Target: Gamma-glutamylcyclotransferase family protein from Synechococcales (the sequence may be one domain of it).

Target sequence: MTHGAFDVAPGALPQERQLVFVYGTLKRGEKNHHWLEGASWQGEAELSGVLLHDLGPFPMAVIGEGTAIGEVYAVEERGLARLDELEGYPRLYDRQMLTLNDGRQAWVYLGRPRQVGHAPLVVGGSWHATKT

Starting binder sequence: MKRELKREAKKYLKELKETGLAVRFKLKDYSVFLFYSIEDDQVDIVLANDKVNFNMDYDLDELENASENDEQ

No measured affinity supports anything said here about binding: the structures and the outcomes alike are computed predictions.

## Candidate 1: N53D

Does N53D weaken the predicted interaction between the binder and the target? The position is on the binder's strand 4, where N53 makes a hydrogen bond to the target's K31. The change swaps a neutral amide for a carboxylate of nearly the same size.

Result: No, the interaction is predicted to tighten, and N53D joins the incumbent. D53 now forms a salt bridge with K31 and a hydrogen bond to N32. Elsewhere, the binder's Q42 no longer packs against R91, a loss that does not outweigh the gain. The likely reason is charge: a negative side chain suits a lysine better than a neutral one does.

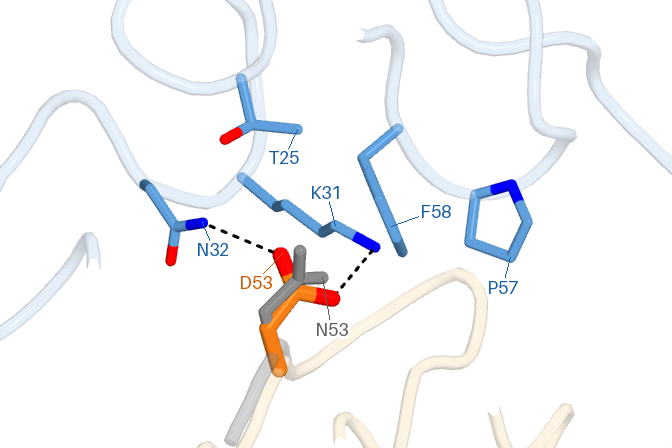
Close-up of N53D with the target's T25, K31, N32, P57 and F58; the old side chain is gray, the new one orange and the target's residues blue. Only one of the repeated predictions is pictured each time, with dashes for its possible hydrogen bonds; some don't hold up in repeat predictions, and the text doesn't count them.

## Candidate 2: L21A, D44E and V52I

Evaluate L21A, D44E and V52I made together: better binder, worse binder, or equivalent? In the incumbent, L21 sits in a loop and packs on the target's R114. D44, on strand 3, packs on L92. V52, on strand 4, makes only slight contact with K31.

Result: Equivalent, by prediction, so the incumbent stays as it is. A21 keeps little of the contact with R114, as expected of a much smaller side chain. E44 still reaches L92 and also packs on R91, while I52 does no more than V52 did. The binder's D40 gains a salt bridge with R91. Perhaps the losses and gains offset each other, but the three changes cannot be separated.

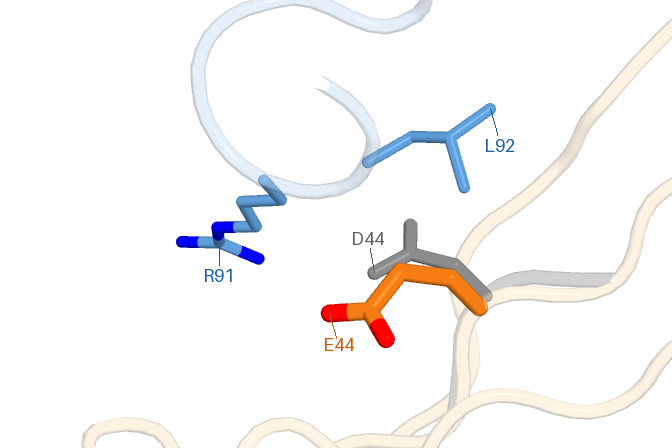
Close-up of D44E with the target's R91 and L92.

## Candidate 3: L21R, F35E and K51L

Is the target predicted to be held more firmly than by the incumbent once L21R, F35E and K51L are all in place? L21 packs on R114. F35, on strand 2, lies against L55, L92 and Q115 of the target. K51, in a loop, has only a glancing contact with K31.

Result: No, the prediction is far less firm binding, and the incumbent is kept. The model does not settle on a reliable placement for this binder, so there are no new contacts to interpret. A plausible cause is F35E, which puts a negative charge where an aromatic ring met largely nonpolar neighbors. L21R may also contribute, since it brings a positive charge toward R114, and the trial does not isolate either one.

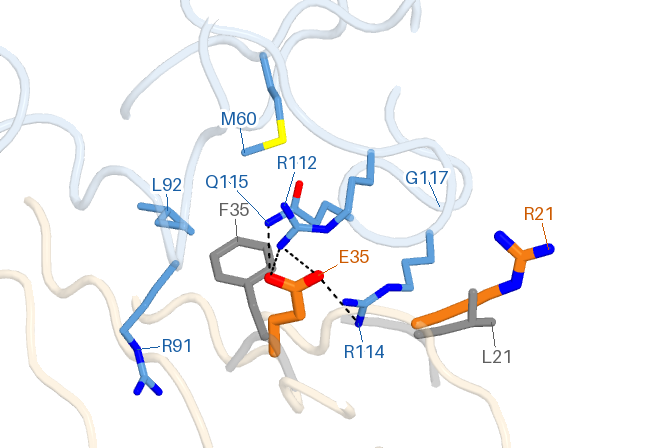
Close-up of F35E and L21R with the target's M60, R91, L92, R112, R114, Q115 and G117.

## Candidate 4: F35M

Evaluate how F35M affects this binder compared with the incumbent. The same phenylalanine, in contact with L55, L92 and Q115, now gives way to a side chain that is still nonpolar but is flexible and not aromatic.

Result: It probably underperforms the incumbent, which is retained. M35 packs on Q115 but loses L55 and L92. The binder's D44 also loses its contact with L92, while S31 picks up one with P57. Because this is a single change, the predicted loss belongs to it: being nonpolar does not seem to be enough here, and the flat ring appears to fill the site better.

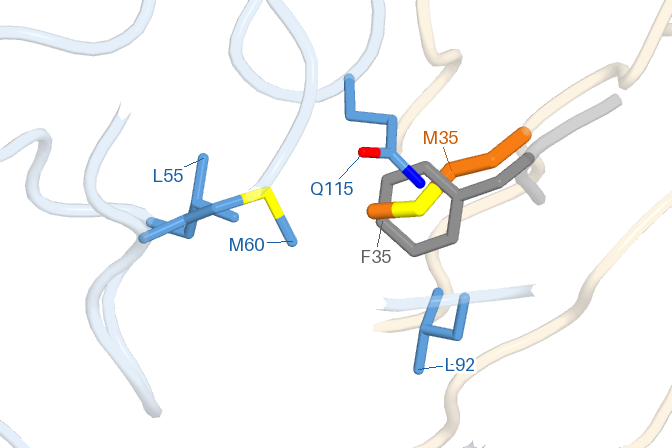
Close-up of F35M with the target's L55, M60, L92 and Q115.

## Candidate 5: F33M, F35M and D44E

Does the set F33M, F35M and D44E weaken the predicted interaction? F33 is F35's neighbor on strand 2 and packs on the target's L55, P57 and F58. F35 covers L55, L92 and Q115, and D44 packs on L92.

Result: Yes, it is predicted to weaken the interaction greatly, and the incumbent does not change. No trustworthy bound arrangement emerges, so the new contacts are unknown. F35M alone was already predicted to cost binding, though less severely. Removing the second aromatic ring may deepen the damage, but F33M is never tested by itself.

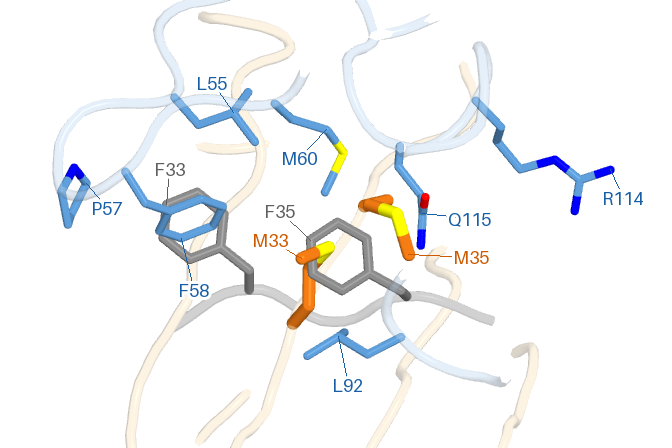
Close-up of F33M and F35M with the target's L55, P57, F58, M60, L92, R114 and Q115.

## Candidate 6: R24E, D40N and A48G

Evaluate R24E, D40N and A48G together: better binder, worse binder, or equivalent? R24, on strand 1, uses its side chain to hydrogen-bond to the backbone of the target's L55. D40, in a loop, lightly touches R91. A48, on strand 3, packs on P57 and F58.

Result: Worse binder, by a wide predicted margin, and the incumbent stands. Once again the modelled pose is too uncertain for its contacts to be read. R24E reverses the charge at a position that held a hydrogen bond, which makes it a reasonable suspect. Still, D40N removes a negative charge near an arginine and A48G trims a nonpolar contact, so the blame cannot be assigned.

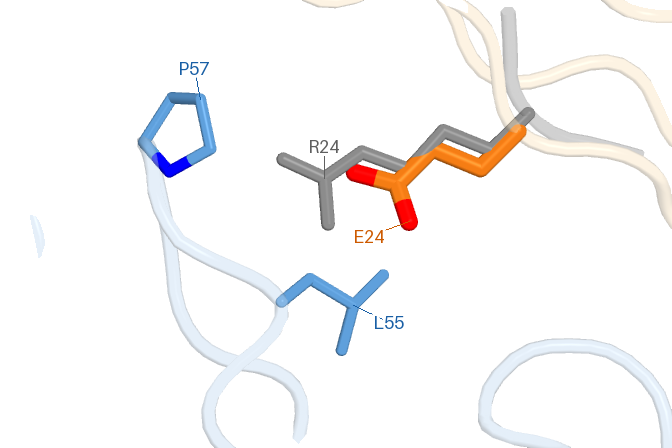
Close-up of R24E, with the variant laid onto the earlier design's pose, and the target's L55 and P57.

## Candidate 7: D57A

Is D57A predicted to hold the target more firmly than the incumbent does? D57, on strand 4, packs on the target's R91 and forms a salt bridge with it. Alanine can do neither to the same degree.

Result: Yes, more firmly, according to the prediction, and D57A is carried forward. A57 makes only slight contact with R91, while the binder's I38 now packs on R114. These contacts do not explain the improvement, since a salt bridge disappears and only one packing contact arrives. The safe lesson is that a visible salt bridge is not always worth its place.

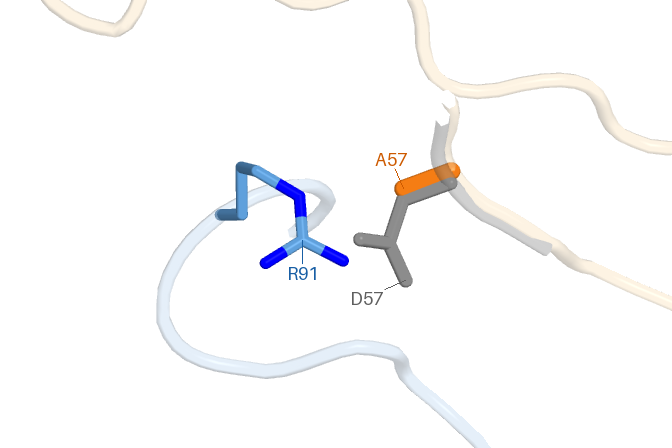
Close-up of D57A with the target's R91.

## Candidate 8: A22Y, S37D and Q42I

Evaluate how A22Y, S37D and Q42I together affect this binder compared with the incumbent. A22, in a loop, packs on the target's Q115 and shares a backbone-to-backbone hydrogen bond with R114. S37, on strand 2, has no steady contact with the target. Q42, on strand 3, hydrogen-bonds to R91.

Result: It probably outperforms the incumbent, and all three changes are kept. Y22 packs on L55, V116, H118 and A119, and its backbone hydrogen-bonds to H118. D37 forms a salt bridge with R91, and I42 packs on that same arginine. L21 also gains contact with H118. A large aromatic side chain and a new negative charge both seem to fit their surroundings, though the trial does not show how much each change contributes.

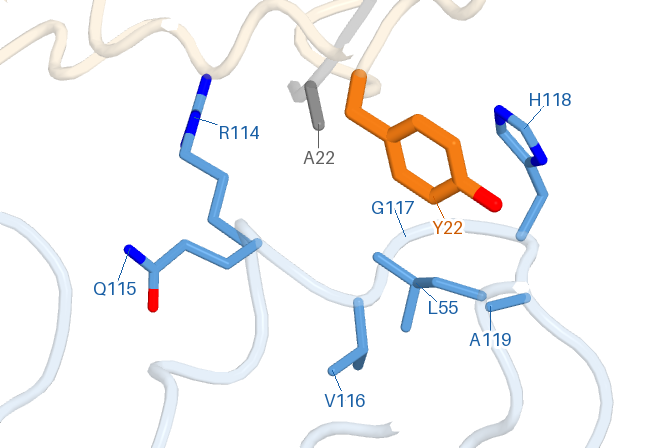
Close-up of A22Y with the target's L55, R114, Q115, V116, G117, H118 and A119.

## Candidate 9: Y22M, I42Q and N55W

Does combining Y22M, I42Q and N55W weaken the predicted interaction? Y22 and I42 have the contacts just described, and I42Q restores the original residue. N55, on strand 4, packs on the target's L92 and hydrogen-bonds through its side chain to the backbone of L86.

Result: No, the interaction is predicted to be essentially unaffected, and the incumbent is unchanged. M22 keeps L55, gains Q115 and returns to a backbone-to-backbone hydrogen bond with R114, but loses V116, H118 and A119. Q42 regains its hydrogen bond to R91. W55 packs on G88, R91 and L92 and hydrogen-bonds to the backbone of E85, and L21 now packs on R114. The broad contact of W55 may compensate for what Y22 gave up, though that remains a guess.

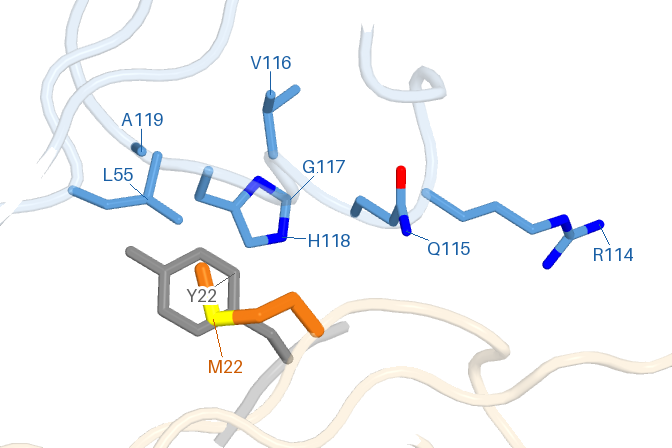
Close-up of Y22M with the target's L55, R114, Q115, V116, G117, H118 and A119.

## Candidate 10: I38P, V52G and L60F

Evaluate I38P, V52G and L60F: better binder, worse binder, or equivalent? I38, in a loop, packs on the target's R114. V52 has a marginal contact with K31. L60, on helix 2, has no steady contact with the target.

Result: Better binder, by prediction, and the three changes enter the incumbent. Direct contact at the changed positions hardly grows: P38 touches R114 only lightly, G52 grazes K31 and N32, and F60 stays clear of the target. The notable gain is next door, where the binder's D37 now packs on R114 and forms a salt bridge with it. Opposite charges make that favorable, but which change brings it about is not shown.

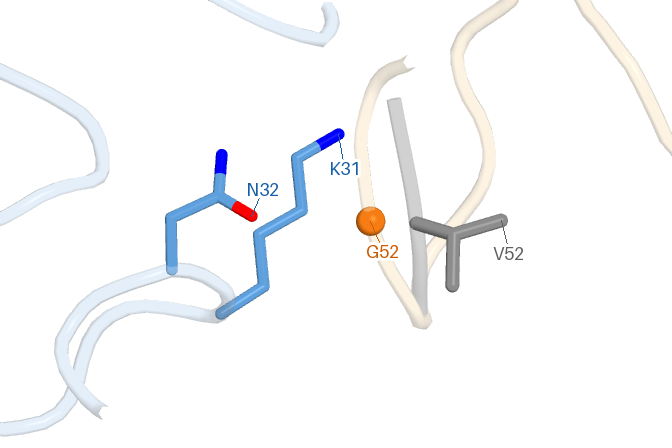
Close-up of V52G with the target's K31 and N32.

## Candidate 11: Y22L, P38I and G52E

Are Y22L, P38I and G52E, taken together, predicted to hold the target more firmly than the incumbent does? Y22 packs on L55, V116, H118 and A119, with a backbone hydrogen bond to H118. P38 and G52 make only light contact, and P38I restores the original isoleucine.

Result: No, less firmly, the prediction says, so the incumbent remains. L22 packs on L55 alone and shares a backbone-to-backbone hydrogen bond with R114. I38 and E52 still make only light contact, and D37 loses both its packing and its salt bridge with R114. Losing an aromatic contact and a charge pair together plausibly accounts for the drop, without dividing it among the changes.

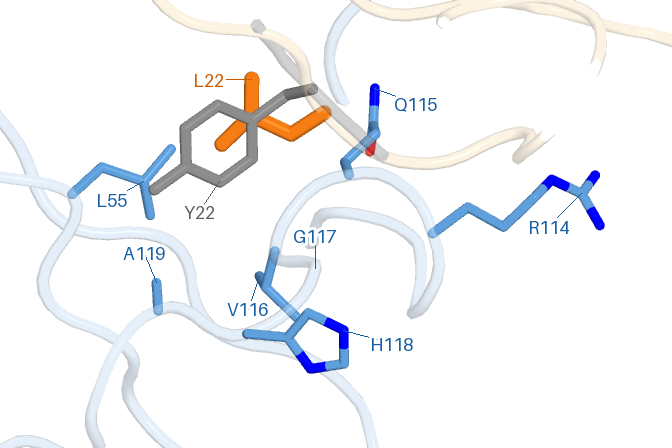
Close-up of Y22L with the target's L55, R114, Q115, V116, G117, H118 and A119.

## Candidate 12: R24M, N49E and K51M

Evaluate how R24M, N49E and K51M affect this binder compared with the incumbent. R24 hydrogen-bonds to the backbone of the target's L55 and packs on P57. N49, on strand 3, hydrogen-bonds to K31 through its own backbone. K51 has a slight contact with K31.

Result: It probably underperforms the incumbent, which is kept. M24 has no steady contact with the target. E49 retains the hydrogen bond to K31, as a backbone interaction can when the side chain changes. M51 lightly touches K31 and H34, and Y22 loses V116. The clearest loss is at R24, since methionine cannot replace arginine's hydrogen bond, but the changes were not tested separately.

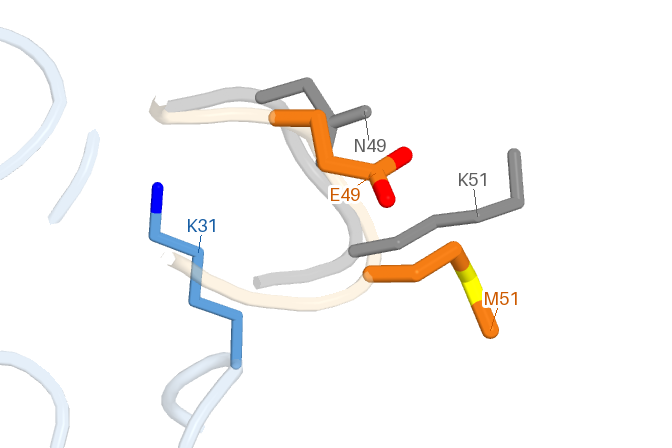
Close-up of K51M and N49E with the target's K31.

## Candidate 13: V23I

Does V23I weaken the predicted interaction? V23 is on strand 1, between two residues that touch the target, yet it has no steady contact with the target itself. The change makes a nonpolar side chain slightly larger.

Result: No, the interaction is predicted to be essentially unaffected, and the incumbent keeps V23. I23 does not make steady contact with the target either. A small, conservative change away from the interface would be expected to matter little.

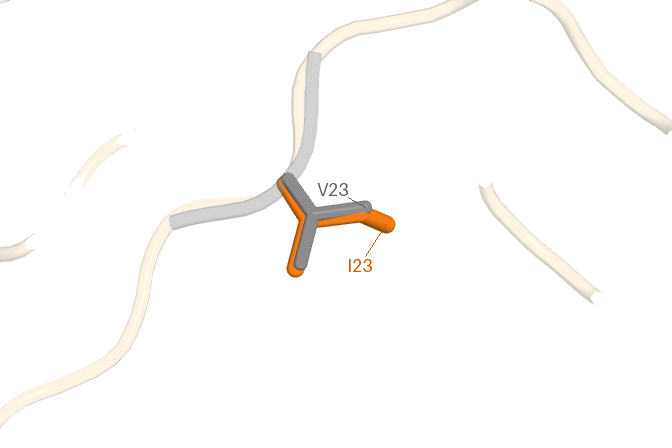
Close-up of V23I, with no target residue close enough to be drawn.

## Candidate 14: F35K, A48V and D53L

Evaluate F35K, A48V and D53L: better binder, worse binder, or equivalent? F35 packs on the target's L55, M60, L92 and Q115. A48 packs on P57 and F58. D53 has its salt bridge with K31 and its hydrogen bond to N32.

Result: Worse binder, by a large predicted margin, and the incumbent holds. The model finds no dependable way to place the binder, so only the contacts at risk can be discussed. F35K puts a charge against mostly nonpolar residues, and D53L removes the partner of a lysine. Either could be costly, and the trial cannot say which dominates.

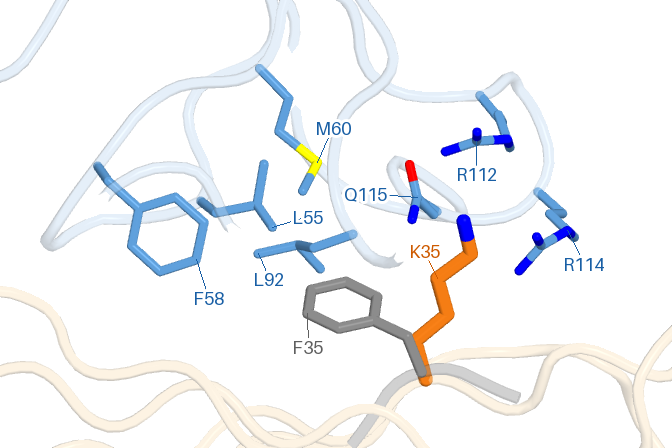
Close-up of F35K, with the variant laid onto the earlier design's pose, and the target's L55, F58, M60, L92, R112, R114 and Q115.

## Candidate 15: Y22A, D44A and D53T

With Y22A, D44A and D53T in place, is the target predicted to be held more firmly than by the incumbent? Y22 has its broad contact around H118, D44 forms a salt bridge with R91 and packs on L92, and D53 pairs with K31 and N32.

Result: No, much less firmly, by prediction, and the incumbent stays. A22 has no steady contact, and A44 keeps only L92. T53 hydrogen-bonds to N32 through both backbone and side chain and packs on F58, but it has no charge to offer K31. D37 and D40 lose their salt bridges with R91, and D37 also loses its packing on R114. In partial exchange, D59 forms a salt bridge with R91, P38 packs on R114 and A57 packs on R91. The combined loss of aromatic surface and negative charge is the likely cause.

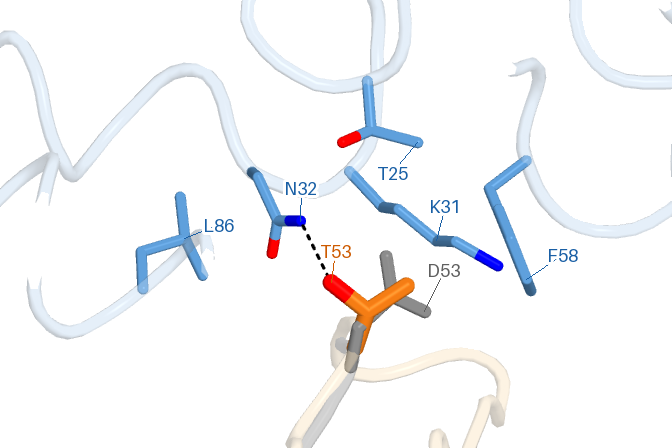
Close-up of D53T with the target's T25, K31, N32, F58 and L86.

## Candidate 16: Y22W

Evaluate how Y22W affects this binder compared with the incumbent. This single change replaces one aromatic side chain with a larger one at the loop position that contacts L55, V116, H118 and A119.

Result: It probably underperforms the incumbent, so Y22 stays. W22 keeps all four packing contacts and adds Q115. The backbone hydrogen bond to H118 is gone, replaced by one from the side chain to the backbone of Q115. The contact list does not account for the decline; the extra bulk may simply fit less well.

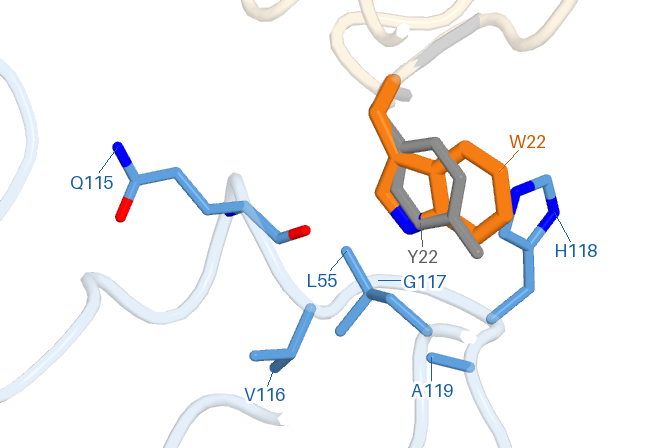
Close-up of Y22W with the target's L55, Q115, V116, G117, H118 and A119.

## The final design

The last incumbent carries N53D, D57A, A22Y, S37D, Q42I, I38P, V52G and L60F, and is predicted to bind far better than the starting design.

Final binder sequence: MKRELKREAKKYLKELKETGLYVRFKLKDYSVFLFYDPEDDIVDIVLANDKGDFNMAYDFDELENASENDEQ

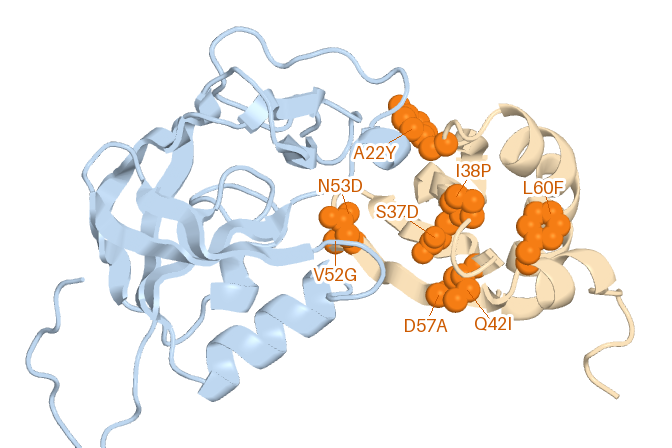
The whole final complex, with the target pale blue, the binder pale orange and the side chains that differ from the start shown as orange spheres.

## What this target wants from a binder

The predictions favor a nonpolar, aromatic center. The binder's F35 faces L55, M60, L92 and Q115, and F33 faces L55, P57 and F58. At position 35, methionine alone is predicted to be worse, and glutamate and lysine each appear in combinations that fail badly. The evidence for F33 is thinner, because it was changed only alongside others. A48 also belongs to this patch; both glycine and valine there appear only in poor combinations.

Around this center, the target's K31, R91 and R114 favor negative partners. D53 suits K31, and its predicted advantage over asparagine is shown in isolation. D37 and D40 serve R91, with D37 also reaching R114, and D44 pairs with R91 while packing on L92. More acid is not automatically better, however: D57A is predicted to help despite removing a salt bridge with R91.

Position 22 favors tyrosine. Tryptophan alone is predicted to be worse, and leucine and alanine appear in weaker combinations. Methionine appears in one that comes out equivalent, so the preference is not absolute. R24 is best kept for its hydrogen bond to the backbone of L55, although both of its replacements were tested in company.

Some positions look forgiving. V23I is predicted to change essentially nothing, and position 42 accepts either isoleucine or glutamine in the combinations tried. What to avoid, on these predictions, is a charge in place of F35, loss of the negative charge at D53, and the assumption that a bigger side chain or a longer list of contacts must mean a better binder.